Scientist: What stands out at this site is the leucine that ends the target's chain, beside an exposed strand edge. The target is an M24 family metallopeptidase from a Euryarchaeota archaeon, and the design is a 72-residue minibinder.

The target reads: MYHMYCSDVTRTVVVGAASEEQSRMHDTVARAQAAALAKMKPGSKGKSVDAAARDLIDRTKYKGRFIHGLGHSIGLAVHDGGALNPSSDLVLRPNMVFTDEPGVYVPGFGGVRIEDDVLITKKGPRYMSTAPRGLLEL

The starting design reads: QELRRFPIDSEDERNLLEAALKALDPDADPDSKEELRKAVRKIIAKNGGSPRPLIINIRRDPDSVHLFYFEQ

Predicted complex (target, then binder):
């Protein structure tokens, strides 16, 4: 969608210094986001993109803690069943835009989500958002 | 297990959005982080305080910001 003025960015912050576990959780989600990004190219299926992030998380102590889909389309593609989730047969095409938003949520402890908008190009994915992805200590 | 939203009035929303946009800019200076810290801590204090990982979600066109925490 060439007139996309909407964007969706999520960052996780901590108040004070991050604990080792908070940093580990954030790093896991950041690595999951990168894994999904690598699959966000023409011809990939939505479920394959989701699986890239989910399988990475499920190989860590956070198995089962990624409790939502990896992302969704932005703009007009929403009406075409534009979800990146475990059951999505949607085939990615150039000029589509999706969120890439893995999250990990641990009861009694907290949660992390990192979300960026990704443009699918013929040459692969490109982030449309530029905010730093590190855990921000406030 | 739920993401919970902090209630934010319009003034706090404008301040949080402005501070978040500055601090999350790749070229942010050190003072922008302090502005974000103040905006977030003010909202937390109004809601009884809770030092937990917080999720800041920013949307554009129209601009809005949400502050979430995970409760359980």
């Amino acid at each position: 969608m060439y007139h996309m003025y909407c964007s969706d960015v999520t960052r996780t912050v901590v108040v004070g210094a991050a604990s080792e576990e908070q940093s580990r959780m954030h790093d896991t989600v950041a690595r999951a986001q990168a894994a999904a990004l690598a699959k966000m190219k023409p011809g990939s299926k939505g479920k394959s993109v989701d699986a890239a992030a989910r399988d990475l998380i499920d190989r860590t102590k956070y198995k089962g803690r990624f409790i939502h889909g990896l992302g969704h389309s932005i703009g007009l593609a929403v009406h075409d069943g534009g979800a990146l989730n475990p059951s999505s047969d949607l085939v990615l095409r150039p000029n589509m835009v999706f969120t890439d938003e893995p999250g990990v949520y641990v009861p009694g402890f907290g949660g992390v989500r990192i979300e960026d908008d990704v443009l699918i190009t013929k040459k692969g994915p490109r982030y449309m958002s530029t905010a730093p992805r590190g855990l921000l200590e406030l | 297990q739920e993401l919970r939203r902090f209630p934010i009035d319009s003034e706090d929303e404008r301040n949080l959005l402005e501070a978040a946009l500055k601090a999350l800019d790749p070229d942010a200076d050190p003072d922008s982080k302090e502005e974000l810290r103040k905006a977030v801590r003010k909202i937390i204090a109004k809601n009884g305080g809770s030092p937990r990982p917080l999720i800041i979600n920013i949307r554009r066109d129209p601009d809005s910001v949400h502050l979430f925490y995970f409760e359980q």

How do they meet?

Colleague: That leucine, L138, lies against the binder's second helix, while binder strand 2 pairs with target residues S7 to V13. These structures are models, so every effect on binding is a prediction rather than a measurement.

Scientist: Binder I56, in strand 2, shares a backbone hydrogen bond with target R11 and packs against V13. How would you classify I56V?

Colleague: Predicted neutral. Valine keeps both contacts, so the extra carbon seems dispensable. The starting design remains the incumbent.

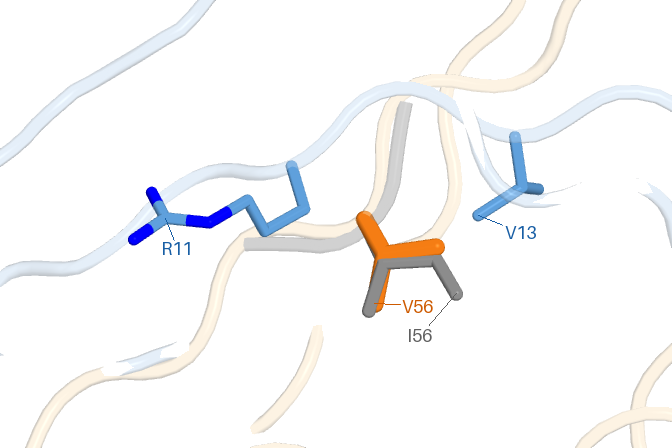
I56V beside target R11 and V13, with the old side chain gray, the new one orange and target residues blue. Here and below, any dashes link polar atoms that lie close in one sampled model; the text follows the consensus of the predictions, so the two can differ.

Scientist: Binder R52, in a loop, only grazes target V13. How is binding affected by R52K?

Colleague: Hardly at all in the model. Lysine brushes target F109, and the backbone of binder P51 gains a hydrogen bond to target Q22. Neither long cation finds much to hold.

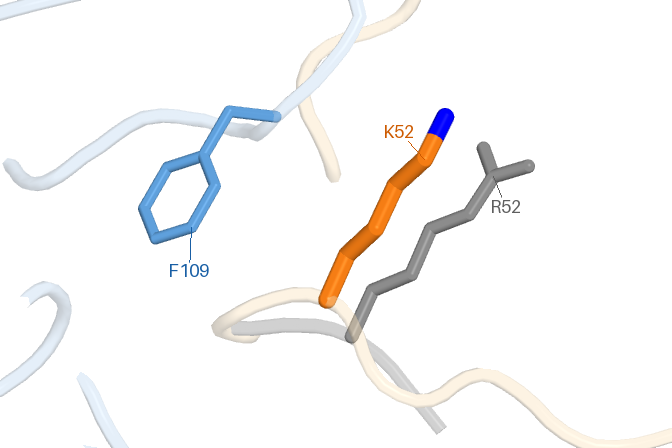
R52K near target F109.

Scientist: Binder D61, in the loop after strand 2, just reaches target C6. Does D61I improve affinity?

Colleague: No, predicted affinity is steady. Isoleucine settles against target M4, and binder I55 against V112, but the added nonpolar contact brings no clear return.

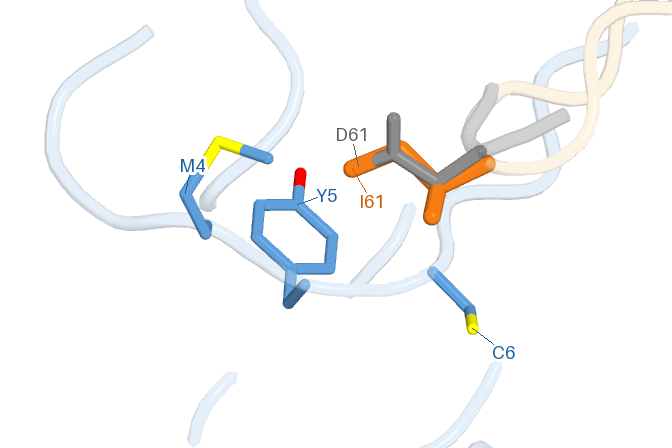
D61I with target M4, Y5 and C6.

Scientist: Binder P26, in the loop between the helices, rests on target T130. Where does P26G fall?

Colleague: Strongly affinity-reducing, by prediction. Glycine only skims T130 and P132, and the binder shifts. Its D25 backbone gains a hydrogen bond to T130, but K33 and R37 lose contacts with target L138, and P53 leaves Q22. Proline's rigid ring probably both supplies packing and steadies the loop.

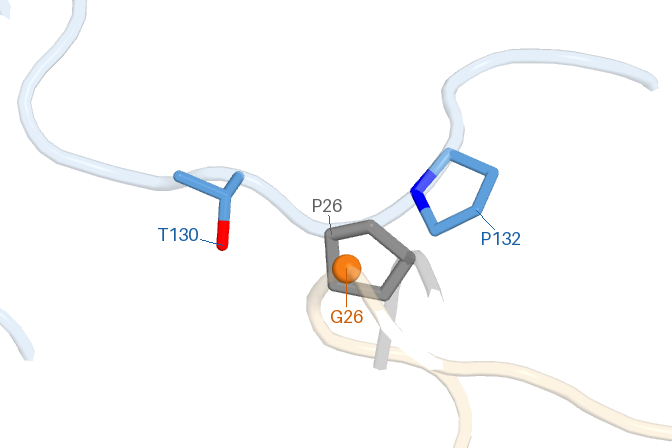
P26G near target T130 and P132.

Scientist: Binder L54, in strand 2, pairs its backbone with target V13. What does L54E do to binding?

Colleague: The model says it suffers. The pose moves, leaving glutamate in faint contact with V13, V14, V15 and Q22. Binder I55 finds new partners, but both L54's pairing and that of I56 with target R11 disappear. A charge likely sits poorly by these valines.

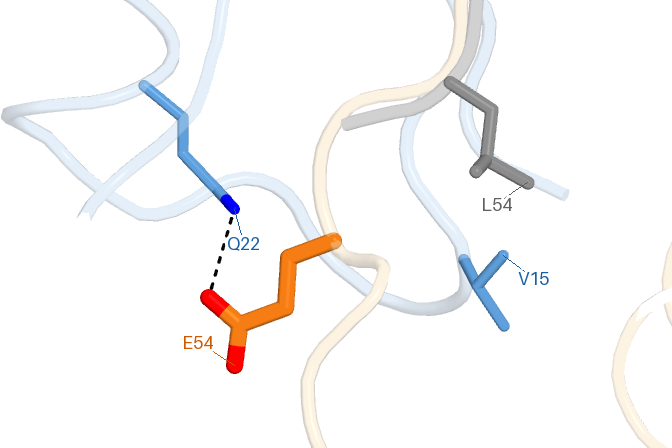
L54E near target V15 and Q22, with the old binder overlaid on the new pose.

Scientist: Binder R37, on helix 2, packs against target L138 and hydrogen-bonds to its backbone. Is R37V an improvement?

Colleague: No, predicted affinity drops. Valine still touches L138 but cannot make the hydrogen bond, and binder K33 stops packing there too. Arginine's reach and polar tip may suit the chain's end.

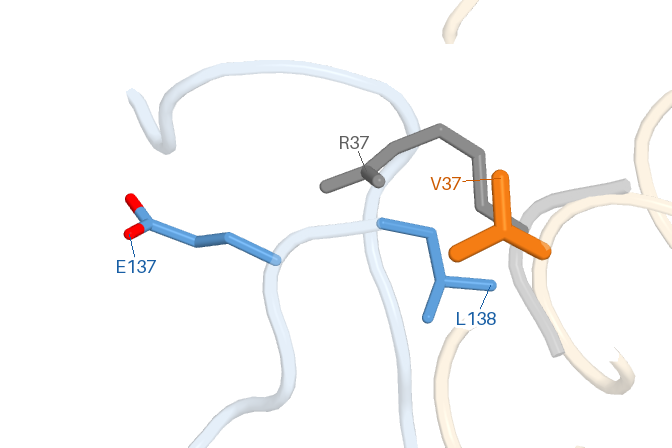
R37V beside target E137 and L138.

Scientist: Binder D25, in the loop between the helices, has only glancing contact with target P132. How do you class D25V?

Colleague: As heavily affinity-reducing in the prediction. Valine grazes P132 just as aspartate does, so that contact explains nothing. Although binder I55 packs more widely, K33 and V40 lose their hold on the target's tail. Perhaps aspartate shapes the loop that positions helix 2.

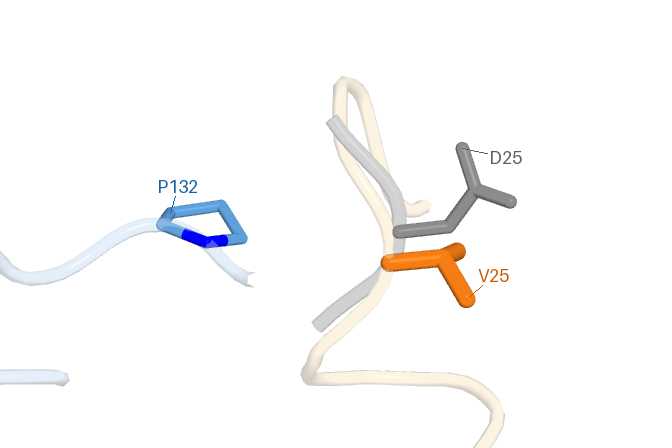
D25V near target P132.

Scientist: Binder L36, on helix 2, packs against target L138. How does binding respond to L36I?

Colleague: Very negatively, as computed. No reliable pose emerges, so there are no new contacts to interpret. Isoleucine branches closer to the backbone, which might disturb the helix or its fit against L138.

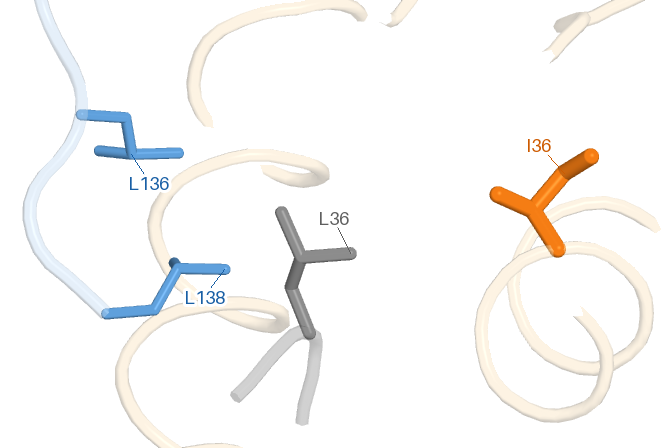
L36I overlaid on the earlier design's pose, beside target L136 and L138.

Scientist: Back to binder L54 and its backbone bond to target V13. Does L54K raise affinity?

Colleague: No, predicted affinity falls sharply. The strand slips by two residues: K54 pairs with target V15, and binder I56 with V13 instead of R11. Since either charge displaces the binder, a nonpolar side chain probably helps keep the strands aligned.

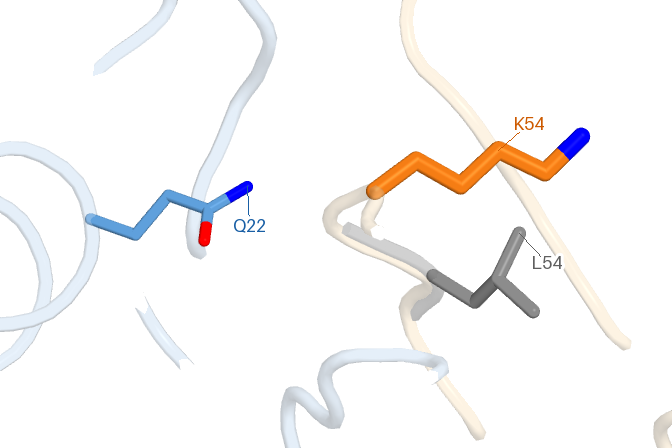
L54K near target Q22, with the old binder overlaid on the new pose.

Scientist: Binder D61 again, with its light touch on target C6. What is the verdict on D61S?

Colleague: Neutral in the model. Serine merely brushes target Y5 and C6. Acidic, nonpolar and small polar residues all fare alike, suggesting a tolerant position.

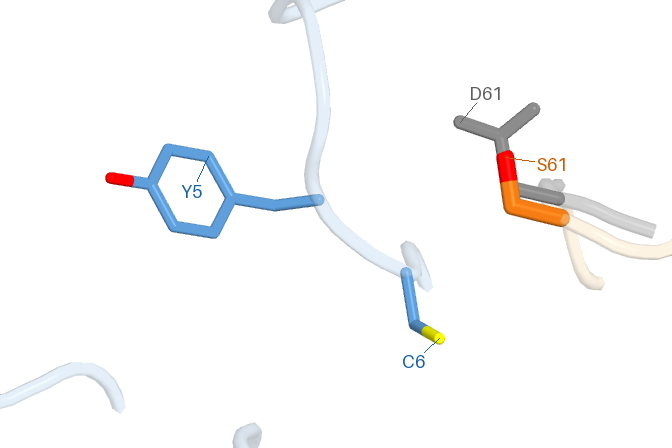
D61S near target Y5 and C6.

Scientist: Binder V40, on helix 2, also leans on target L138. How does V40F affect binding?

Colleague: It doesn't, really, by prediction. The ring keeps L138 and reaches target V13 and V15. Other contacts appear, but binder K33 and N57 lose hydrogen bonds to target E137 and E115, so gains and losses may cancel. The starting design is still the incumbent.

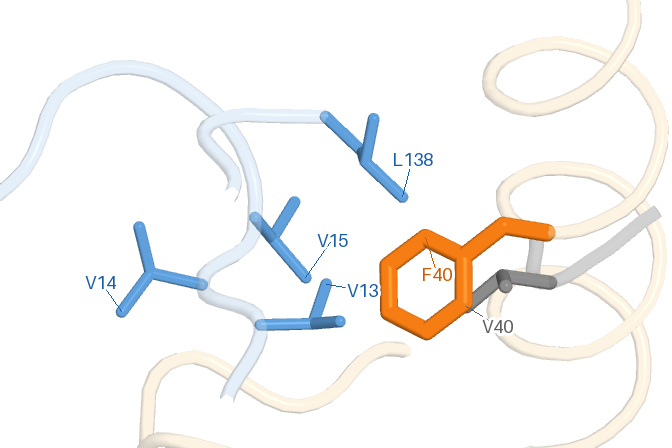
V40F among target V13, V14, V15 and L138.

Scientist: Binder F70, in strand 3, lies across target Y105, V106, P107 and G110. Does F70V help affinity?

Colleague: Yes, predicted affinity improves, and this becomes the incumbent. Valine keeps only Y105 and G110, but binder E2 now packs against target I67 and P107, and binder I55 against Y105. Removing the bulky ring may let these other residues settle closer.

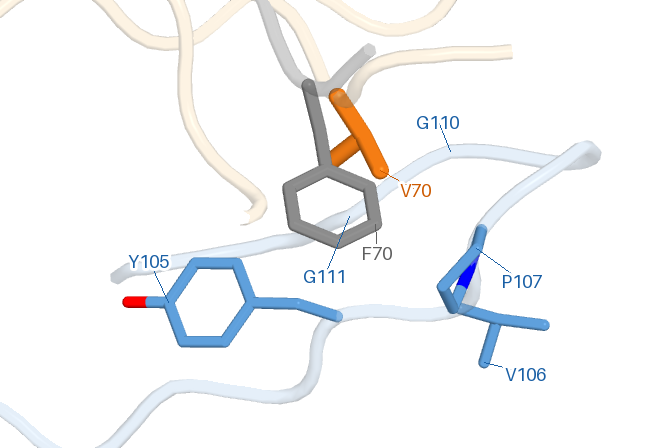
F70V with target Y105, V106, P107, G110 and G111.

Scientist: On that incumbent, binder E11 in helix 1 has no lasting target contact. How would you classify E11Q?

Colleague: Predicted neutral. Glutamine makes none either, so this charge seems to matter little to the interface.

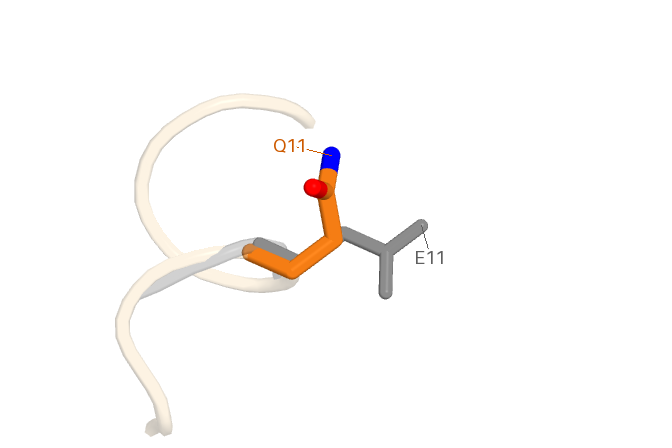
E11Q, with no target residue near enough to draw.

Scientist: Binder L3, in strand 1, packs against target Y105. What happens to binding with L3Q?

Colleague: Little, in the model. Glutamine keeps that packing and adds a hydrogen bond to target R113. The bond may only repay the cost of drawing a polar group out of water. Leucine stays.

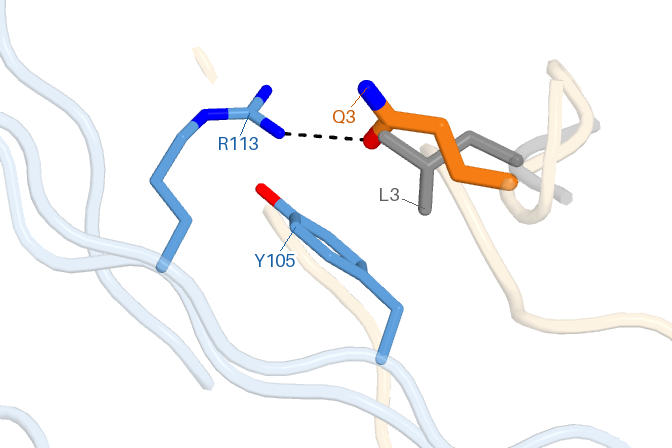
L3Q beside target Y105 and R113.

Scientist: In the incumbent, binder R52 now packs against target V15 and hydrogen-bonds to the backbones of V15 and A17. Does R52Q improve affinity?

Colleague: Yes, predicted affinity rises, and the swap joins F70V in the incumbent. Glutamine keeps both V15 contacts, gives up A17, and bonds through its own backbone to target Q22. A shorter, uncharged side chain may seat this loop better, though the lysine trial predates F70V and isn't a direct comparison.

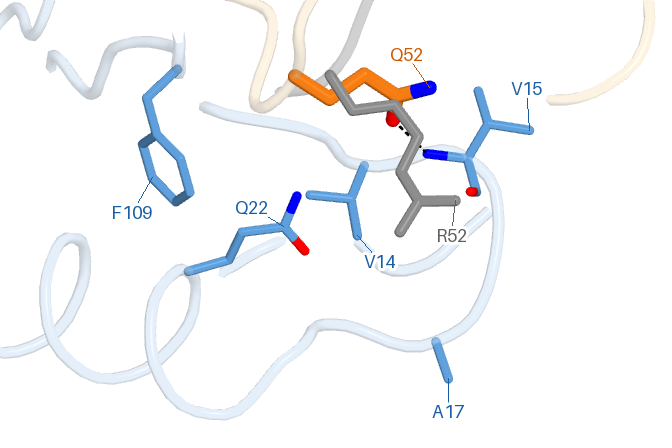
R52Q with target V14, V15, A17, Q22 and F109.

Scientist: Binder R41, on helix 2, packs against target V15 in this incumbent. How is binding affected by R41W?

Colleague: Not appreciably, as computed. Tryptophan scarcely meets V15. Binder E2 gains contact with target Y105 while V40 loses L138, so the bulk seems only to redistribute contacts. Arginine stays.

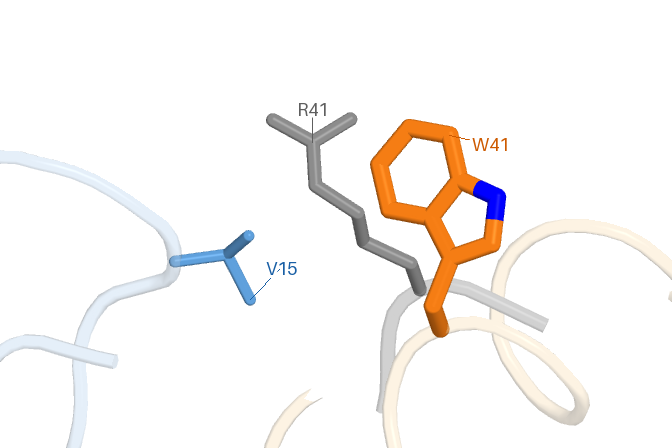
R41W near target V15.

Scientist: Which design is best overall?

Colleague: The one carrying F70V and R52Q. It is predicted to bind far better than the start, with a confidently modelled interface.

Its sequence is: QELRRFPIDSEDERNLLEAALKALDPDADPDSKEELRKAVRKIIAKNGGSPQPLIINIRRDPDSVHLFYVEQ

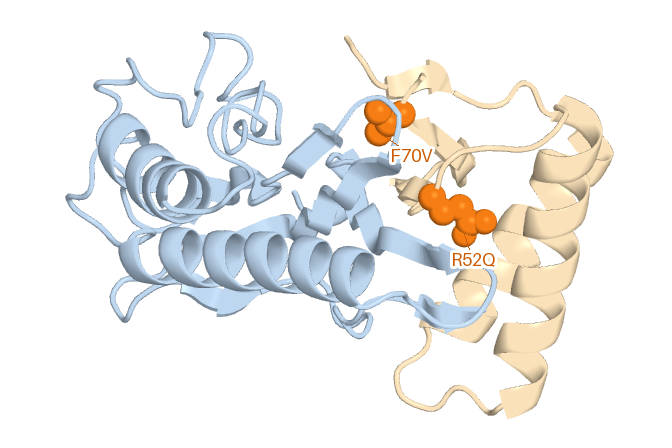
The final complex, with the target pale blue, the binder pale orange and the changed side chains as orange spheres.

Scientist: So what does this target want from a binder?

Colleague: The predictions favor a strand paired with target S7 to V13 through binder positions 54, 56, 58 and 60, with leucine at 54 and either isoleucine or valine at 56. Along it, binder N57 hydrogen-bonds to target D8, T10 and E115, and R59 forms a salt bridge with D8, though no trial tests either.

Around target L138, they favor binder L36, arginine over valine at 37, and valine or phenylalanine at 40, with D25 and P26 kept in the preceding loop. Valine beats phenylalanine at binder 70, facing target Y105, and glutamine beats arginine at 52, beside target V15 and Q22. Binder positions 3, 11, 41 and 61 tolerate the swaps tried. The models argue against a charge at 54, isoleucine at 36, valine at 25 and glycine at 26, and against assuming that a bigger side chain means tighter binding.